Student: The target is a DUF7344 domain-containing protein from unclassified Halobacteriales: MSTSSSPAERTGTADLTTDERHRLLSNDRRRATLAVLGDRTAPVKLADLAAAVANRMTDADAADEELVDRMKASLHHAHLPKMDSLGVVEYEPGTCRVESYRPVPDAAVI

The starting minibinder is: SEEDDDELEAIVDEIADDLDTEDLEEAKRIKRKLISKYNKVRKKKSKKAKKLAKRILSYIDYAKENIKYLKARQ

In silico complex, binder last:
Amino acid sequence: MSTSSSPAERTGTADLTTDERHRLLSNDRRRATLAVLGDRTAPVKLADLAAAVANRMTDADAADEELVDRMKASLHHAHLPKMDSLGVVEYEPGTCRVESYRPVPDAAVI
Amino acid sequence: SEEDDDELEAIVDEIADDLDTEDLEEAKRIKRKLISKYNKVRKKKSKKAKKLAKRILSYIDYAKENIKYLKARQ
Repeated sequence: MSTSSSPAERTGTADLTTDERHRLLSNDRRRATLAVLGDRTAPVKLADLAAAVANRMTDADAADEELVDRMKASLHHAHLPKMDSLGVVEYEPGTCRVESYRPVPDAAVI
Repeated sequence: SEEDDDELEAIVDEIADDLDTEDLEEAKRIKRKLISKYNKVRKKKSKKAKKLAKRILSYIDYAKENIKYLKARQ
């Protein structure tokens, strides 16, 4: 897993149209989600992902519990399902885990 | 047709980009739009439309949660 992640990531990059890529990256929460996933090894629990994304997006020392809960709902119901439909993540809503993800080239430039 | 399904998907996802609104009336409007799109999409038989219908239901669930949240903050 760790030593071979680069070859798997290259062969597993998301296959998005230009329009799909722009729609994916137009939202700050989805961009932050991609950044957090890039620093993690799958699988990633929704609760851990939501906390990391919320912390990344706030200027405060740490996101409060209400913000994390709101982020968790937003990722669970909207953003992770959309990202799954584009083939960027494999999200299991029944277990609330991102089972895998595919890198999106140049996501940071947006 | 597949092109019509693609257009419906883009419209639905554009509506869903506003799901995080802090405006209660906008949240209600978004929920109504999603329900309307769900009813249109659920009539379609394609595999893509069936997957989109499930995603719209998830968006509607979030809209309901957001409406409850915003009402509690009034």

Tutor: All structures and binding effects here come from computation, not measurement.

Student: Consider D4E, at a binder position with no lasting target contact. Does it raise, lower, or preserve predicted binding?

Tutor: It preserves it. E4 also stays clear of the target and keeps the charge, which probably explains why. The starting design remains the current lead.

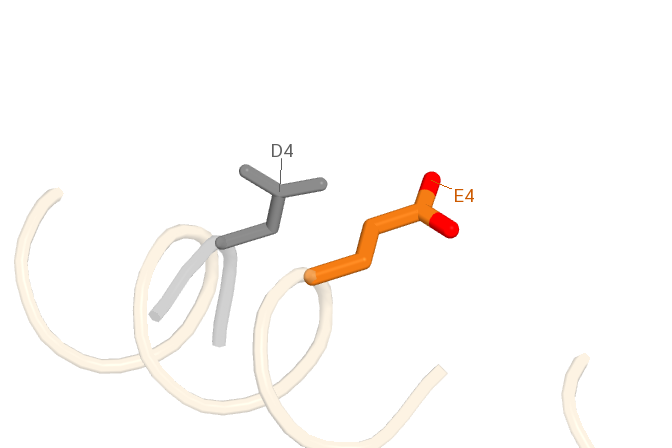
D4E, with the old side chain gray and the new one orange; target residues, blue elsewhere, are too distant to appear. Only one of the repeated predictions is pictured each time, with dashes for its possible hydrogen bonds; some don't hold up in repeat predictions, and the text doesn't count them.

Student: Binder Y62, in helix 3, hydrogen-bonds to target R70 and rests against A73, S74 and H77. Does the Y62N variant outperform the current lead?

Tutor: No, it is predicted to underperform. N62 reaches only target H77, and binder D20 and Y69 lose their hydrogen bonds to the target. Asparagine seems too small to cover this patch.

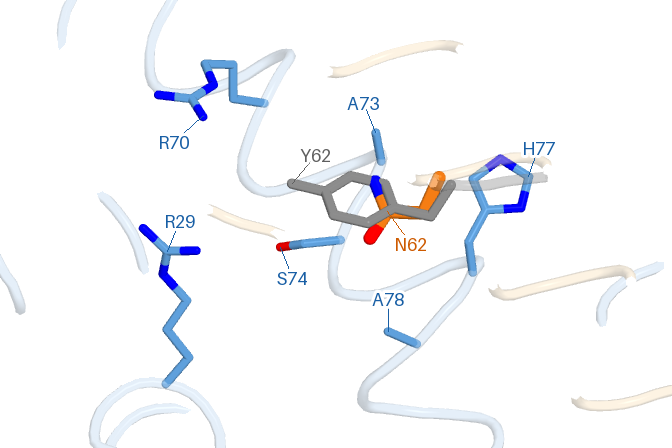
Y62N beside target R70, A73, S74 and H77.

Student: Binder R55, also in helix 3, lies against target P81 and S85. Is R55W deleterious?

Tutor: Yes, strongly deleterious to predicted binding. W55 keeps target S85 but loses P81. A bulky, rigid ring may fit poorly here, though the contacts hardly explain so large a drop.

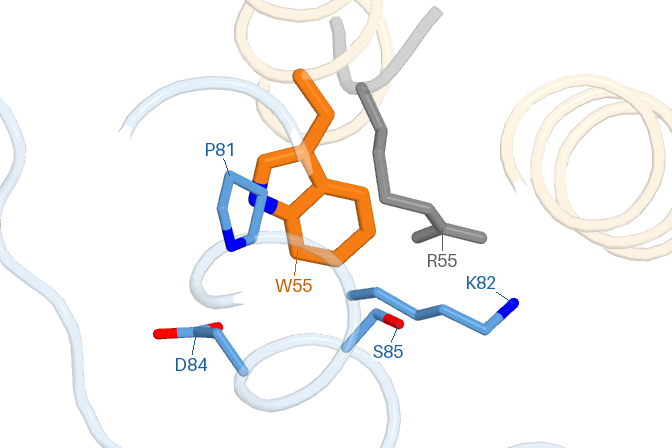
R55W beside target P81, K82, D84 and S85.

Student: Consider D20E/D61E. Binder loop residue D20 forms a salt bridge with target R29 and hydrogen bonds with S74 and H79, while binder D61 touches target H77. What happens to binding?

Tutor: It rises greatly in the prediction, and this variant becomes the current lead. E20 keeps those bonds and also settles against target S74 and H79, while E61 still touches H77. The longer reach at position 20 plausibly improves the fit, but either mutation could contribute.

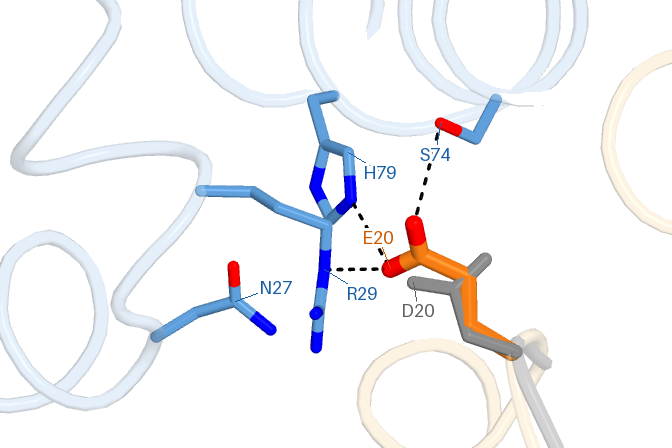
D20E beside target N27, R29, S74 and H79.

Student: A10E/E20D changes binder A10, which has no stable target contact, and shortens E20 beside target R29, S74 and H79. Does it outperform the current lead?

Tutor: No, its modelled binding is weaker. E10 finds no partner. D20 keeps the polar bonds but loses the close fit against target S74 and H79. That supports glutamate at position 20, although A10E may share the blame.

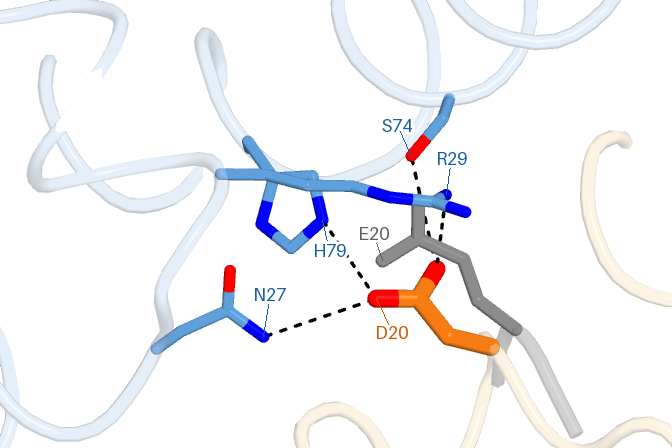
E20D beside target N27, R29, S74 and H79.

Student: Binder Y59 rests on target A78, and binder N66 hydrogen-bonds to target R70. Is Y59L/N66H deleterious?

Tutor: Yes, it is predicted to be. L59 still meets target A78, but H66 loses R70, and binder E20 loosens against target S74 and H79. The missing polar contacts may matter, though the mutations cannot be separated.

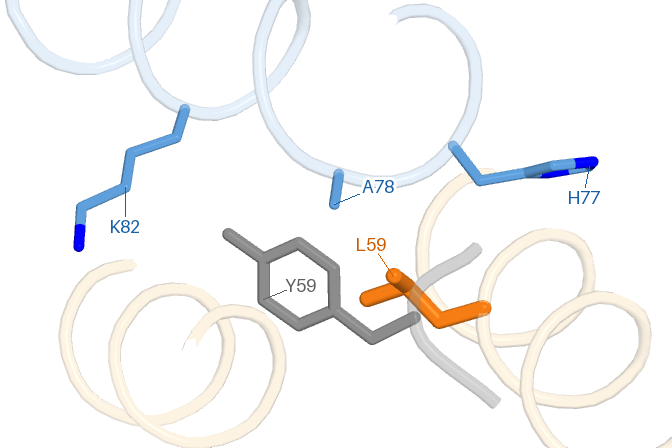
Y59L beside target H77, A78 and K82.

Student: Consider Y62S/N66T. Both original residues hydrogen-bond to target R70, and binder Y62 also covers target A73, S74 and H77. Does binding rise, fall or hold?

Tutor: Predicted binding falls sharply. S62 retains only target H77, and T66 just grazes R70. Binder T21 and E22 pick up target R70, but apparently cannot make up for the lost coverage and a looser fit at binder E20.

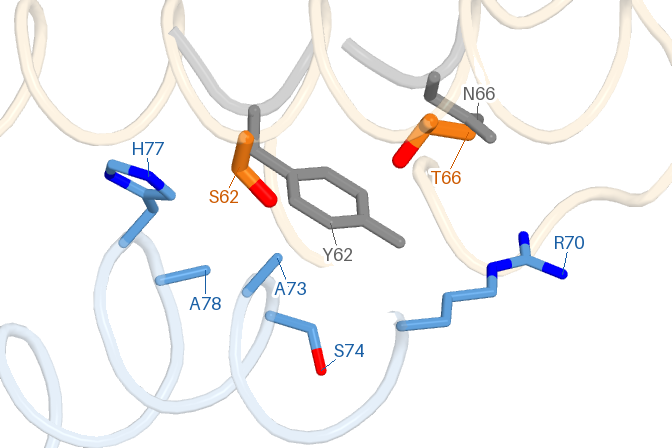
Y62S/N66T beside target R70, A73, S74 and H77.

Student: Binder D17, in helix 1, forms salt bridges with target R30 and K82, while binder Y59 touches target A78. Does D17F/Y59W outperform the current lead?

Tutor: No, it is expected to underperform by far. W59 adds contact with target K82 and hydrogen bonds to the backbone of H77 and A78, but F17 trades its salt bridges for contact with target S26. Losing the charge pairing may outweigh the additions.

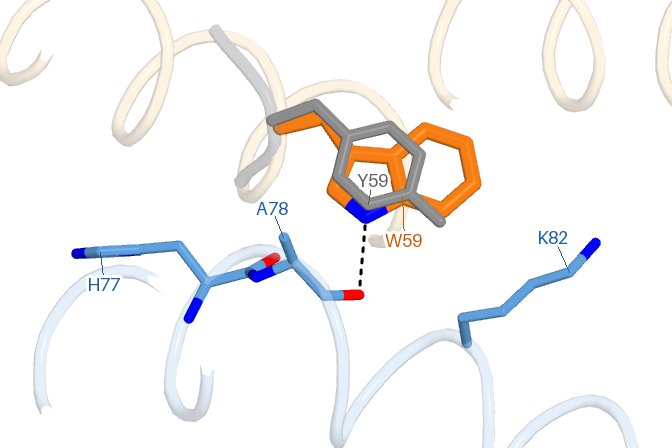
Y59W beside target H77, A78 and K82.

Student: Is E20Q deleterious, given that binder E20 pairs with target R29 and hydrogen-bonds to S74 and H79?

Tutor: Yes, severely so in the prediction. Q20 hydrogen-bonds to target R29, S74 and H79, but the salt bridge is gone. Since glutamine is nearly the same size as glutamate, this points to the negative charge as important.

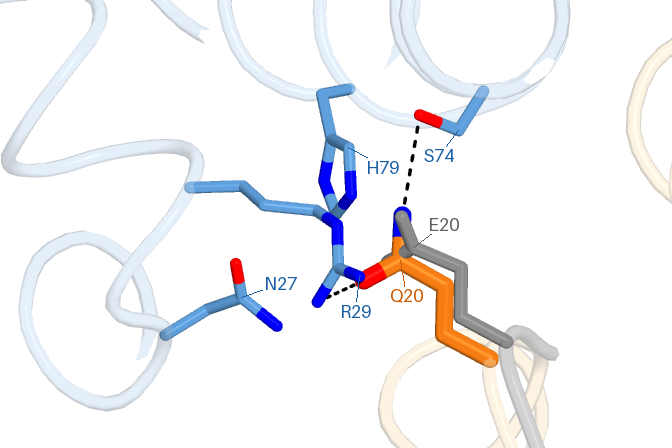
E20Q beside target N27, R29, S74 and H79.

Student: Consider A10R/Y62H, replacing the binder's noncontacting alanine and the tyrosine spanning target R70, A73, S74 and H77. Does it raise, lower, or preserve binding?

Tutor: It lowers computed binding. R10 makes no lasting contact, while H62 keeps target S74 and H77 but misses A73 and R70. Allowing for the second mutation, this again suggests that smaller side chains cover the patch less well.

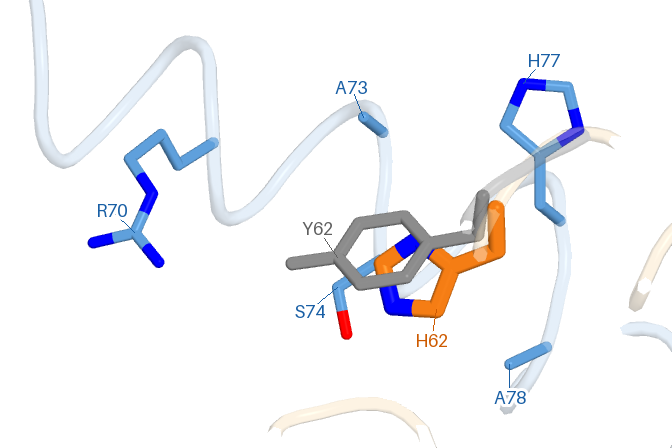
Y62H beside target R70, A73, S74 and H77.

Student: Binder E65, in helix 3, only brushes target A73 and H77. Does E65I outperform the current lead?

Tutor: Yes, it is predicted to outperform, and joins D20E/D61E in the current lead. I65 sits against target A73, whose methyl group probably suits a nonpolar neighbor. Target R70 also gains a salt bridge with binder E22 and loses its hydrogen bond with binder Y62, so that bond appears dispensable.

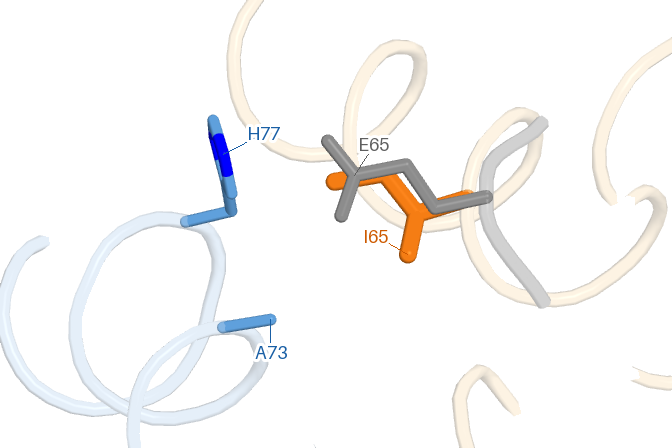
E65I beside target A73 and H77.

Student: Binder loop residue E22 now pairs with target R70, and binder R55 touches target P81 and hydrogen-bonds to S85. Is E22I/R55Y deleterious?

Tutor: Yes, modelled binding is far weaker. Y55 touches target P81, D84 and S85 and hydrogen-bonds to D84, but I22 loses the salt bridge, and binder E20 loses target S74. Either the altered loop or another aromatic at position 55 could be responsible.

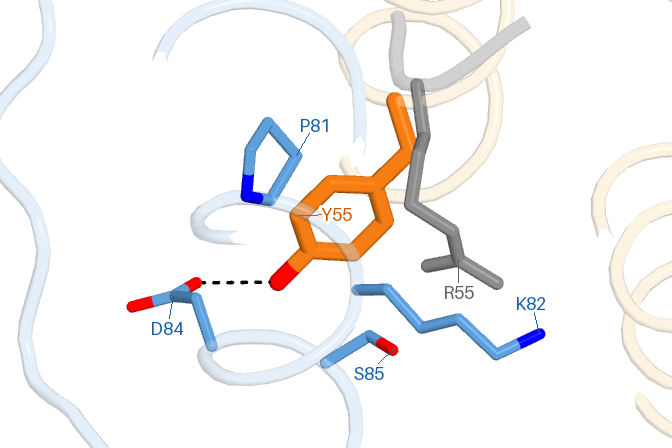
R55Y beside target P81, K82, D84 and S85.

Student: Consider Y69F. Binder Y69 lies against target E66 and R70 and hydrogen-bonds to E66. Does binding change?

Tutor: Predicted binding is preserved, and the current lead keeps Y69. F69 touches the same residues without the hydrogen bond, suggesting that the hydroxyl adds little.

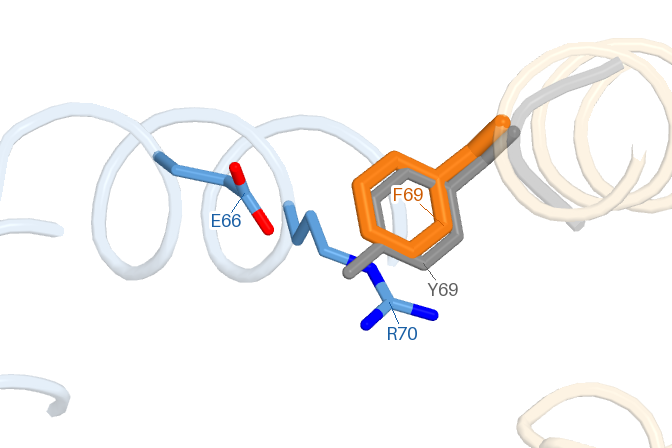
Y69F beside target E66 and R70.

Student: Binder E20 engages target R29, S74 and H79, while binder S58 touches target H77 and hydrogen-bonds to its backbone. Does E20W/S58H outperform the current lead?

Tutor: No, it is predicted to underperform badly. Its placement on the target is too uncertain to describe contacts. Lost charge and added bulk are possible reasons.

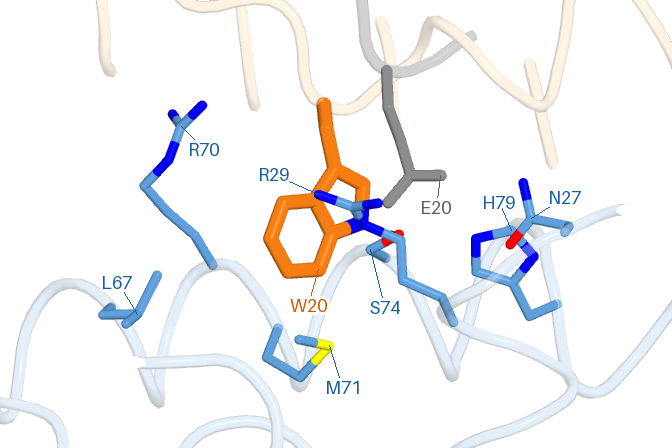
E20W beside target N27, R29, R70, S74 and H79.

Student: Is E20D/S58R deleterious? It changes the same binder residues, the glutamate at target R29 and the serine at target H77.

Tutor: Yes, the computed loss is large. R58 touches target H76 and H77 and hydrogen-bonds to H76, but loses the H77 backbone bond. D20 again fits less closely against target S74 and H79. Both changes may contribute.

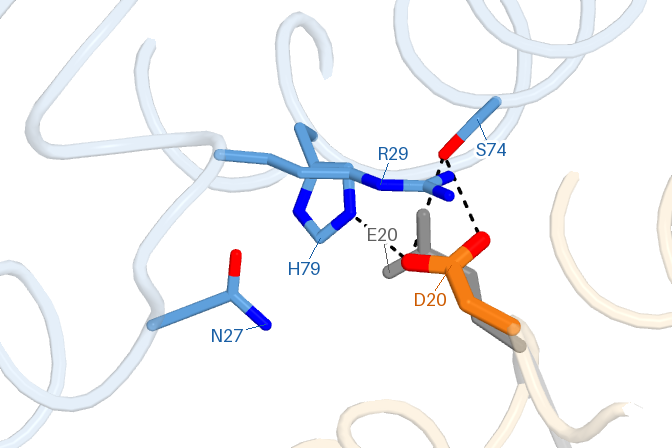
E20D beside target N27, R29, S74 and H79.

Student: Consider R55Q, replacing the binder arginine on target P81 and S85. Does it raise, lower, or preserve binding?

Tutor: It preserves predicted binding, and the current lead keeps R55. Q55 only skims target K82 and S85, while binder E9 gains a salt bridge with target K82. Arginine's contacts thus seem optional, and the trouble with tryptophan more likely lies in its shape.

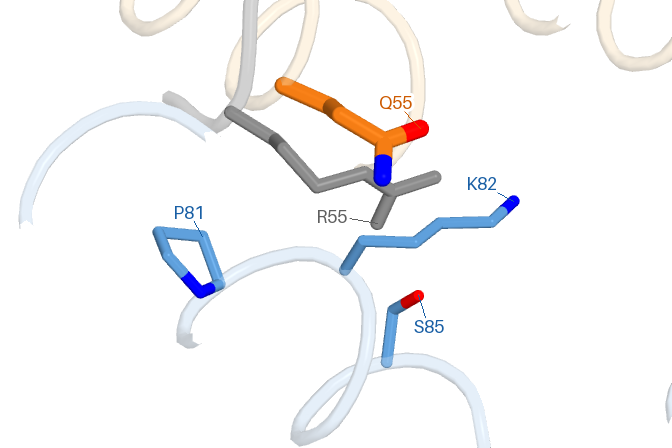
R55Q beside target P81, K82 and S85.

Student: Binder D17 bridges target R30 and K82, and binder N66 hydrogen-bonds to target R70. Does D17E/N66W outperform the current lead?

Tutor: No, its expected binding is much weaker. E17 keeps target R30 but loses K82, W66 scarcely reaches R70, and binder E20 loses target S74. Neither mutation is isolated, but the K82 bridge may matter more than the R30 bridge, which Y69F and R55Q lose without apparent cost.

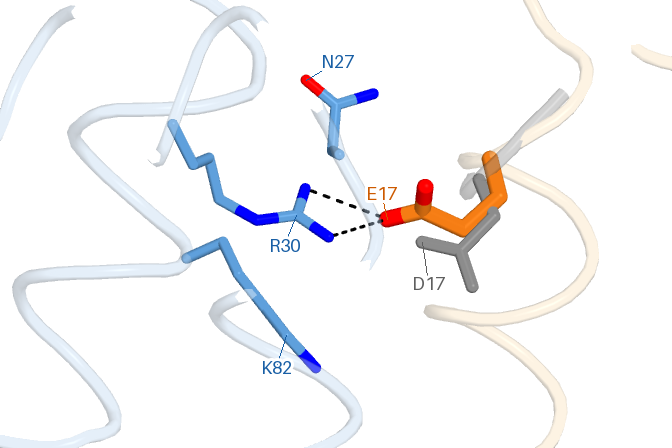
D17E beside target N27, R30 and K82.

Student: Which design comes out best overall?

Tutor: The D20E/D61E/E65I variant, with a confidently modelled interface and far better predicted binding than the start: SEEDDDELEAIVDEIADDLETEDLEEAKRIKRKLISKYNKVRKKKSKKAKKLAKRILSYIEYAKINIKYLKARQ

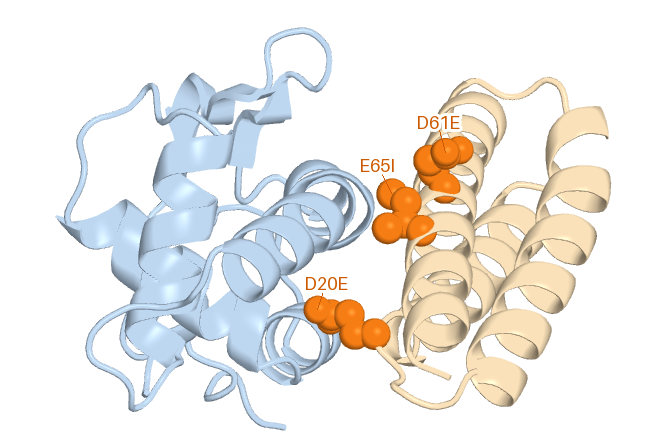
The final complex, with the target pale blue, the binder pale orange and the D20E/D61E/E65I side chains as orange spheres.

Student: What does this target want from a binder?

Tutor: The predictions favor acidic side chains facing its basic ones. The clearest case is binder E20, whose charge suits target R29 and whose length appears to suit S74 and H79. Binder D17 at target R30 and K82, and binder E22 at target R70, also look worth keeping, though that evidence comes from paired mutations.

Along the binder's helix 3, they favor a large ring, Y62, over target A73, S74 and H77, and nonpolar I65 against target A73. Less certainly, they favor the binder's small hydrogen-bonding S58 and N66, along with Y59. Binder position 69 accepts phenylalanine, and position 55 accepts glutamine.

They disfavor neutralizing or shortening binder E20, shrinking Y62, and placing a bulky aromatic at position 55. New contacts elsewhere do not reliably make up for such changes.